# Substitutions in an antibody Fv against a DUF2158 protein

The starting design was an antibody Fv modelled against a DUF2158 domain-containing protein from Rhodobacterales.

Target: MMSDHGIELGDSVRLKSGGPLMTYEGESHSTGDAICTWFDGTQRCQETFNHRAIEKADGPEAGPMTRVGR

Starting design: VH: EVTLKESGPALVKPTQTLTLTCTFSGFSLSTGYVLVGWIRQPPGKALEWLANIWYDDEKDYNPSLKNRLTISKDTSKNQVVLTMTNMDPVDTATYYCARSKMGGLGVWGQGTMVTVSS VL: DIQMTQSPSSLSASVGDRVTITCLASEDIYNELAWYQQKPGKAPKLLIYAASSLHSGVPSRFSGSGSGTDYTLTISSLQPEDFATYYCQQGLSKPFTFGGGTKVEIK

Numbering is sequential along each chain. All structures were computed, and every outcome came from comparing predicted interfaces rather than from measurement.

The heavy chain sat over the target loop from Lys16 to Leu21. Heavy Leu35, Trp54 and Ser100 surrounded target Gly18, and heavy Gly103 hydrogen-bonded to it, backbone to backbone. Heavy Met102 lay against target Leu15, Pro20, Trp38 and Phe49. Light Tyr30, Glu32 and Leu92 covered target Asn50, Arg52 and Ala53, while light Tyr49 hydrogen-bonded to target Glu47.

## Heavy Trp54→Leu

Heavy Trp54→Leu was predicted to weaken binding greatly. The indole had rested against target Arg14 and Gly18, and the mutant could not be placed reliably. Leucine probably cannot replace a broad aromatic face beside an arginine and exposed backbone.

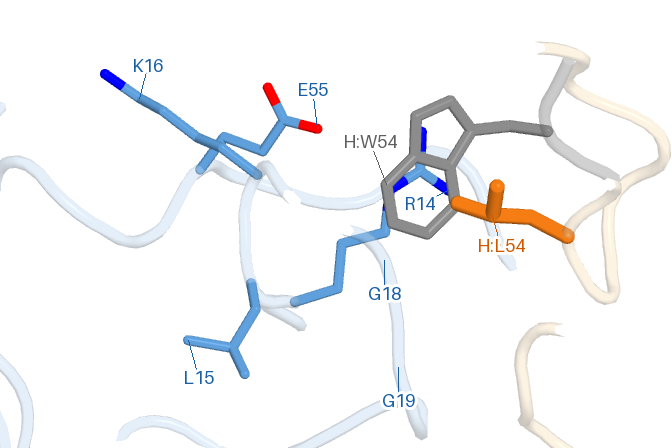
Heavy Trp54→Leu, with the old side chain gray, the new one orange, and target residues including Arg14 and Gly18 blue. In every panel, a dashed line is a polar contact in that particular model; the description keeps to bonds found in a majority of the models.

## Heavy Gly103→Gln

With heavy Gly103→Gln, the Fv was expected to be a much weaker binder. Glycine had made the backbone hydrogen bond to target Gly18, and no dependable complex emerged with glutamine. A side chain may crowd this close approach.

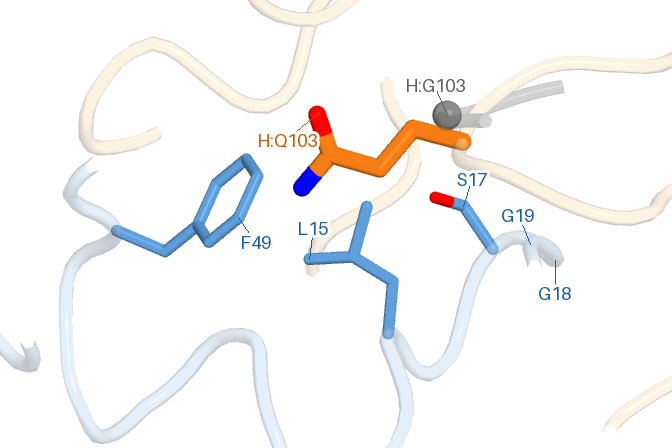
Heavy Gly103→Gln laid onto the earlier pose, near target Ser17, Gly18 and Phe49.

## Heavy Leu35→Lys/Asn52→Gln/Tyr55→Asn and light Phe96→Gln

Combining heavy Leu35→Lys/Asn52→Gln/Tyr55→Asn with light Phe96→Gln was predicted to weaken binding severely. Heavy Leu35 had touched target Gly18, and heavy Tyr55 had hydrogen-bonded to the backbone of target Asp58; the other two had little contact. The mutant had no settled position. Burying a lysine charge is a plausible cause, but it was not isolated.

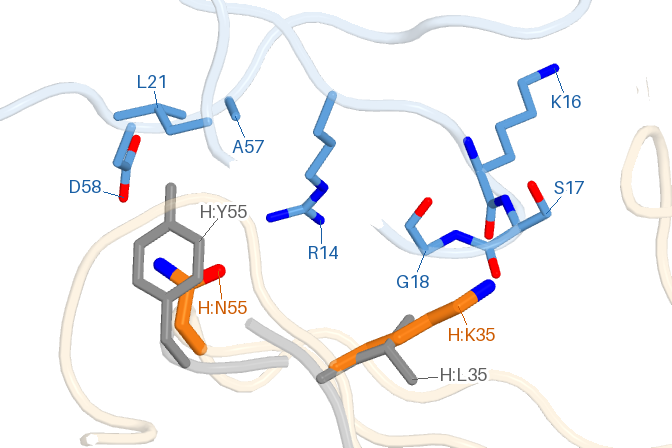
Heavy Leu35→Lys/Tyr55→Asn on the earlier pose, with target Arg14, Gly18 and Asp58.

## Heavy Tyr33→Ala/Gly103→Leu and light Tyr30→Arg/Gly91→Val

A far weaker binder was expected from heavy Tyr33→Ala/Gly103→Leu with light Tyr30→Arg/Gly91→Val. The heavy tyrosine had covered target Leu21, and the light one target Asn50 and Arg52, while both glycines had bordered the target loop. Lost rings and added bulk could each explain why the mutant found no convincing fit.

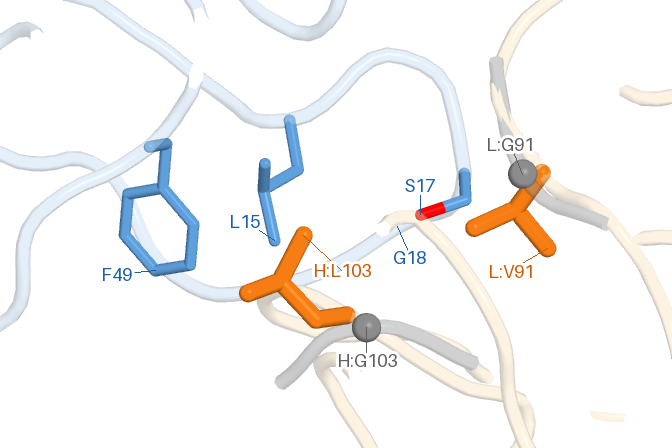
Heavy Gly103→Leu and light Gly91→Val on the earlier pose, beside target Ser17 and Gly18.

## Heavy Gly103→Asn

Heavy Gly103→Asn was predicted to weaken binding sharply. The starting arrangement, with its bond to target Gly18, gave way to an uncertain placement. An amide shorter than glutamine did not help, suggesting that glycine's minimal size or backbone freedom mattered.

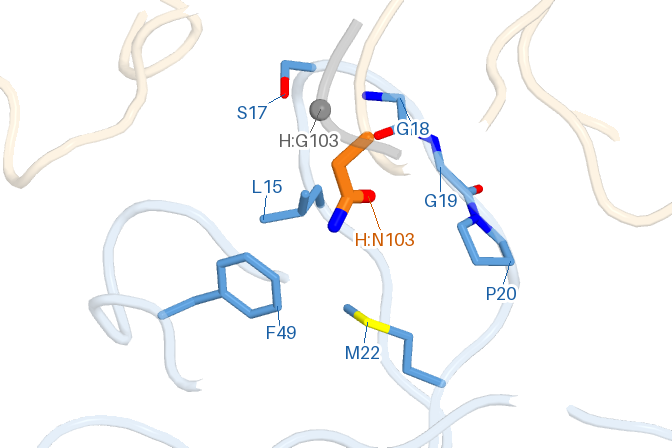
Heavy Gly103→Asn on the earlier pose, near target Leu15, Gly18 and Phe49.

## Heavy Tyr55→Phe/Gly103→Ala and light Glu32→Asp/Leu92→Asn

The mutant carrying heavy Tyr55→Phe/Gly103→Ala and light Glu32→Asp/Leu92→Asn was expected to bind far more weakly. It had no reliable pose. The heavy substitutions removed a hydroxyl near target Asp58 and added a methyl near target Gly18, while the light ones altered residues lying against target Arg52 and Ala53. Losing glycine may have sufficed, but the effects could not be separated.

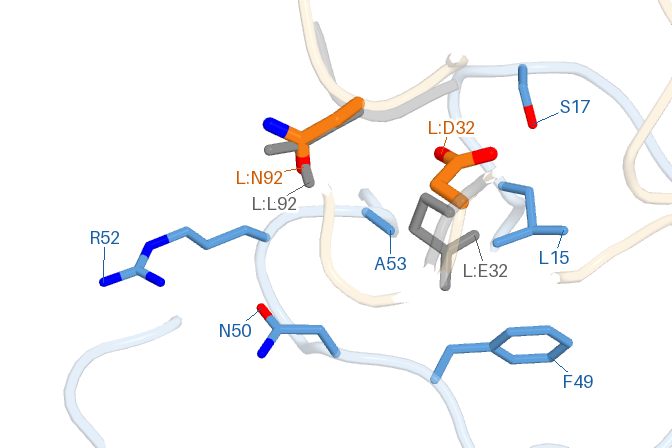
Light Glu32→Asp/Leu92→Asn on the earlier pose, with target Ser17, Arg52 and Ala53.

## Heavy Asp56→Asn and light Ser93→Asp

Heavy Asp56→Asn with light Ser93→Asp was predicted to strengthen binding, and this became the best design so far. The neutral amide gave up a salt bridge to target Arg14 but removed a like charge beside target Asp58. Light Asp93 bridged to target Lys16 and Arg52, where serine had made no steady contact. Target Arg52 also left light Tyr30 and paired with light Glu27. Better charge matching probably helped, though neither substitution was tried alone.

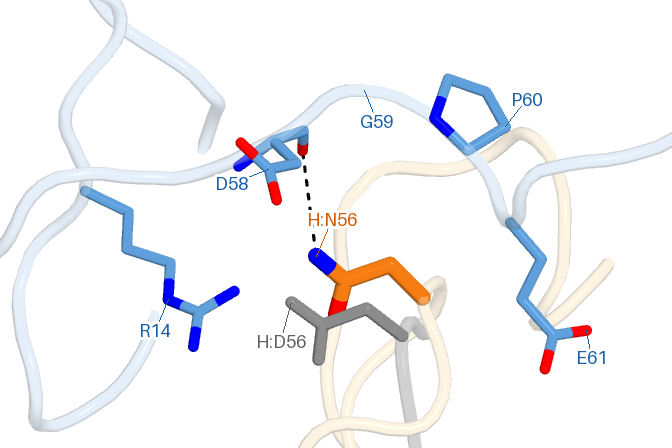
Heavy Asp56→Asn near target Arg14, Asp58, Gly59 and Pro60.

## Light Lys94→Tyr

A stronger binder was expected from light Lys94→Tyr, which was carried forward. Lysine had lacked a steady partner, whereas tyrosine lay against target Arg70. A ring suits arginine's flat guanidinium group, and removing a positive charge nearby may also have helped.

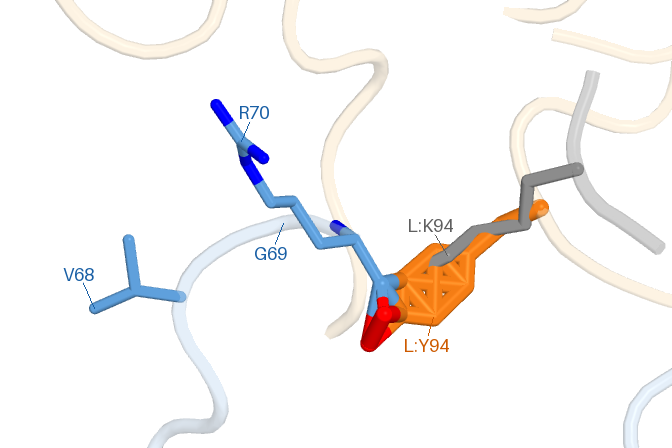
Light Lys94→Tyr beside target Val68, Gly69 and Arg70.

## Heavy Glu58→Asp/Met102→Phe

Heavy Glu58→Asp/Met102→Phe left predicted binding about the same and was not kept. In the best design so far, heavy Glu58 bridged to target Arg14 and Arg67, touched target Met65 and sat near the like-charged target Asp58. The shorter aspartate engaged only target Arg14. Phenylalanine covered the same hydrophobic patch as methionine, which suggested that either could serve.

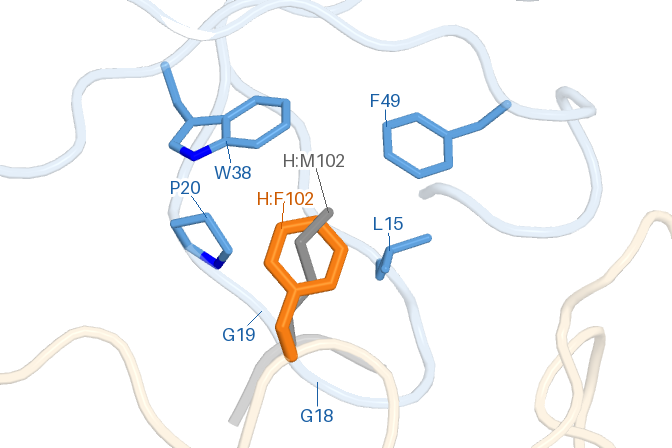
Heavy Met102→Phe among target Leu15, Pro20, Trp38 and Phe49.

## Heavy Asp57→Ala and light Gly91→Ser

Binding was predicted to be essentially unchanged by heavy Asp57→Ala with light Gly91→Ser, so neither was retained. Before and after, the heavy position only grazed target Glu61 and the light position target Ser17. Such marginal contacts probably left little to gain or lose.

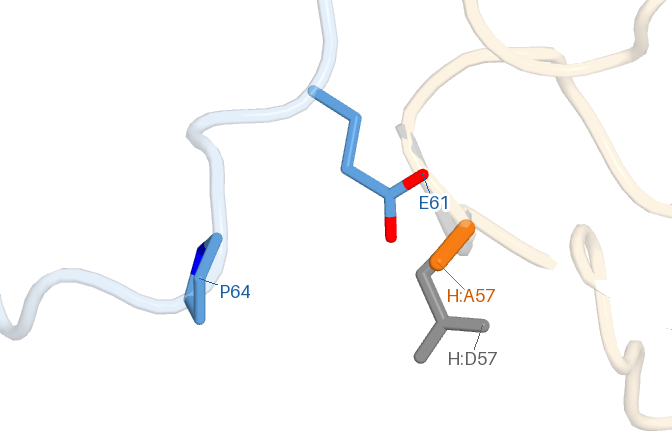
Heavy Asp57→Ala near target Glu61 and Pro64.

## Heavy Gly103→Thr

Heavy Gly103→Thr was expected to give a weaker binder than the best design so far. The backbone hydrogen bond to target Gly18 disappeared, and threonine made no lasting contact in exchange. Its branched side chain may have held the loops apart.

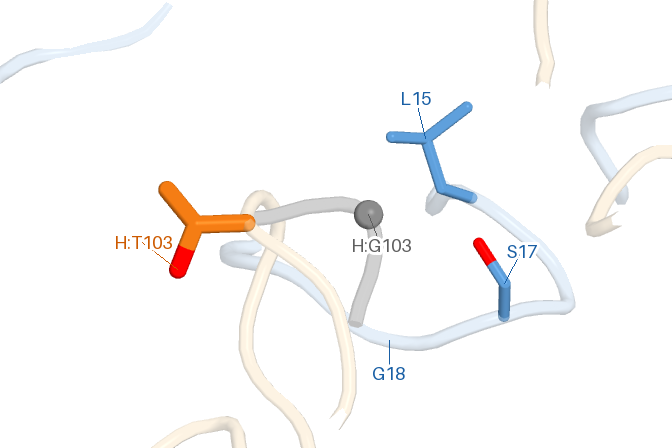
Heavy Gly103→Thr beside target Leu15, Ser17 and Gly18.

## Heavy Leu35→Met/Tyr55→His and light Tyr30→Arg/Asp93→Gly

Heavy Leu35→Met/Tyr55→His with light Tyr30→Arg/Asp93→Gly was predicted to weaken binding greatly, and no trustworthy complex emerged. Glycine removed the carboxylate that had paired with target Lys16 and Arg52, and arginine brought positive charge toward that basic patch. This mismatch may have contributed, but residues contacting target Gly18, Asp58 and Asn50 changed too.

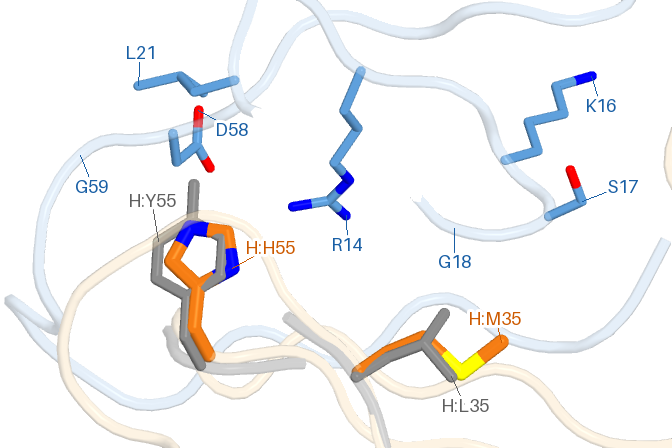
Heavy Leu35→Met/Tyr55→His on the earlier pose, with target Gly18, Leu21 and Asp58.

## Heavy Asn56→Ser/Gly103→His

The heavy Asn56→Ser/Gly103→His mutant was expected to be a weaker binder. Asparagine had by then formed a hydrogen bond to the backbone of target Asp58, which serine lacked. Histidine preserved the bond to target Gly18 and added contact with target Leu15 and Phe49. A large side chain could therefore fit, perhaps with strain, and the contacts did not settle which substitution was responsible.

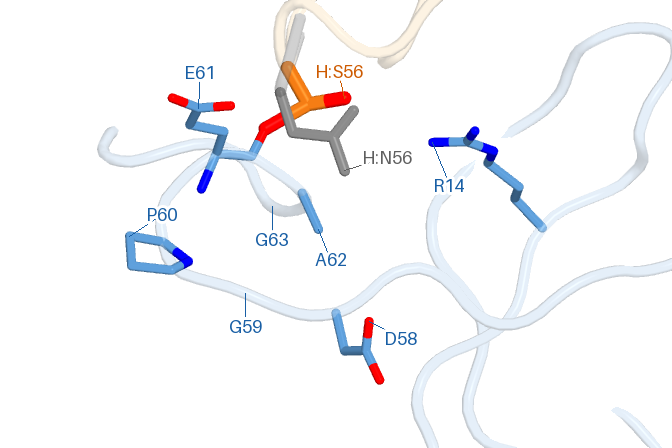
Heavy Asn56→Ser near target Arg14, Asp58 and Glu61.

## Heavy Asn52→Glu/Asp60→Gln/Tyr61→Asp/Lys101→Asn

Predicted binding held level with heavy Asn52→Glu/Asp60→Gln/Tyr61→Asp/Lys101→Asn, and the mutant was set aside. Replacing heavy Asp60 removed both a salt bridge to target Arg67 and a like charge near target Glu55, changes that may have cancelled. The other positions had at most glancing contacts. Elsewhere, heavy Asn56 gained a hydrogen bond to target Arg14 and heavy Met102 reached target Gly19, with no net benefit.

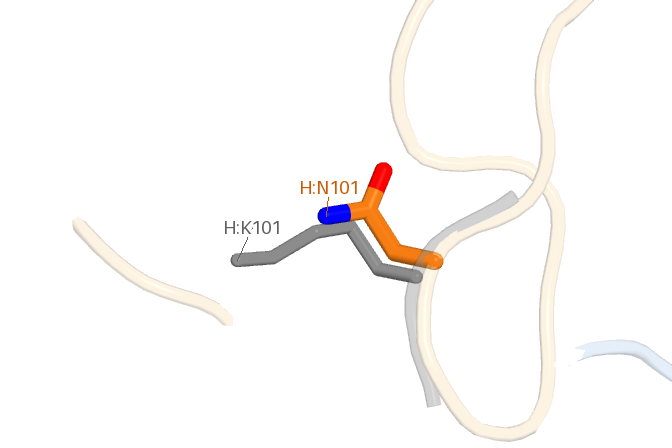
Heavy Lys101→Asn, with no target residue close enough to be drawn.

## Heavy Asn56→Gly/Asp60→His and light Asn31→Gly/Leu92→Glu

Heavy Asn56→Gly/Asp60→His with light Asn31→Gly/Leu92→Glu was predicted to strengthen binding, and all four were kept. Light Glu92 exchanged leucine's contacts with target Arg52 and Ala53 for a salt bridge to target Lys16. Heavy Gly56 lost the hydrogen bond to target Asp58. Heavy His60 shed both the attraction to target Arg67 and the repulsion from target Glu55, and light Gly31 remained out of steady contact.

The Fv also shifted. Heavy Met102 reached target Met22, the heavy Gly103 backbone added a hydrogen bond to target Ser17, and light Tyr30 returned to target Arg52, which parted from light Glu27. Target Asp58 lost its bond to heavy Tyr55 but no longer sat close to heavy Glu58. The gain may reflect this whole rearrangement, so no single substitution could be credited.

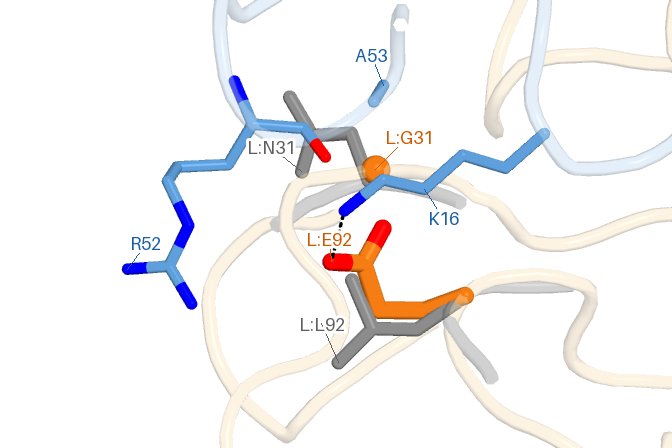
Light Asn31→Gly/Leu92→Glu, with the old binder laid onto the new pose, near target Lys16, Arg52 and Ala53.

## The final design

The best design overall carried heavy Asp56→Gly/Asp60→His and light Asn31→Gly/Leu92→Glu/Ser93→Asp/Lys94→Tyr. It was expected to be a far stronger binder than the start, and its interface was modelled with confidence.

Final design: VH: EVTLKESGPALVKPTQTLTLTCTFSGFSLSTGYVLVGWIRQPPGKALEWLANIWYGDEKHYNPSLKNRLTISKDTSKNQVVLTMTNMDPVDTATYYCARSKMGGLGVWGQGTMVTVSS VL: DIQMTQSPSSLSASVGDRVTITCLASEDIYGELAWYQQKPGKAPKLLIYAASSLHSGVPSRFSGSGSGTDYTLTISSLQPEDFATYYCQQGEDYPFTFGGGTKVEIK

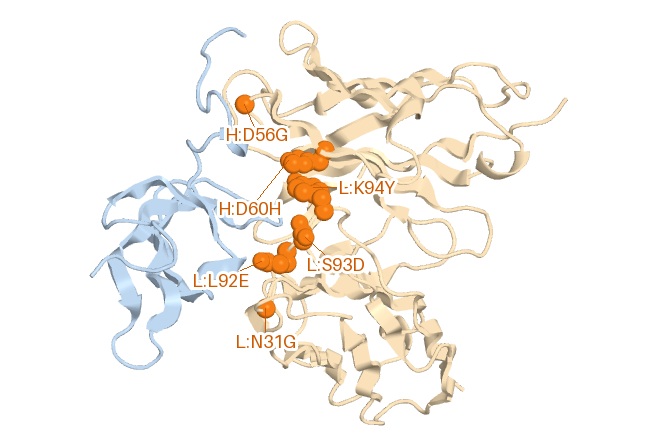
The whole final complex, with the target pale blue, the binder pale orange and side chains that differ from the start as orange spheres.

## What this target wants from a binder

The predictions favored a close fit around target Ser17 and Gly18. Single substitutions gave the clearest support to heavy Gly103, which bonded to the loop's backbone, and heavy Trp54, whose broad ring covered target Arg14 and Gly18. Heavy position 102 held a large hydrophobic residue against the patch around target Trp38, with methionine and phenylalanine apparently both acceptable. Heavy Tyr33 and light Tyr30 and Tyr49 supplied rings and hydrogen bonds, though none was tested alone.

The favored designs also offered acids to the target's basic residues: heavy Glu58 to target Arg14, and light Asp93 or later Glu92 to target Lys16. Tyrosine was preferred over lysine at light position 94, although neither it nor light Asp93 remained among the main final contacts.

The predictions argued against adding a side chain at heavy position 103 or trading heavy Trp54 for leucine. Less certainly, because the evidence came from combined substitutions, they disfavored positive charge at heavy position 35 or light position 30.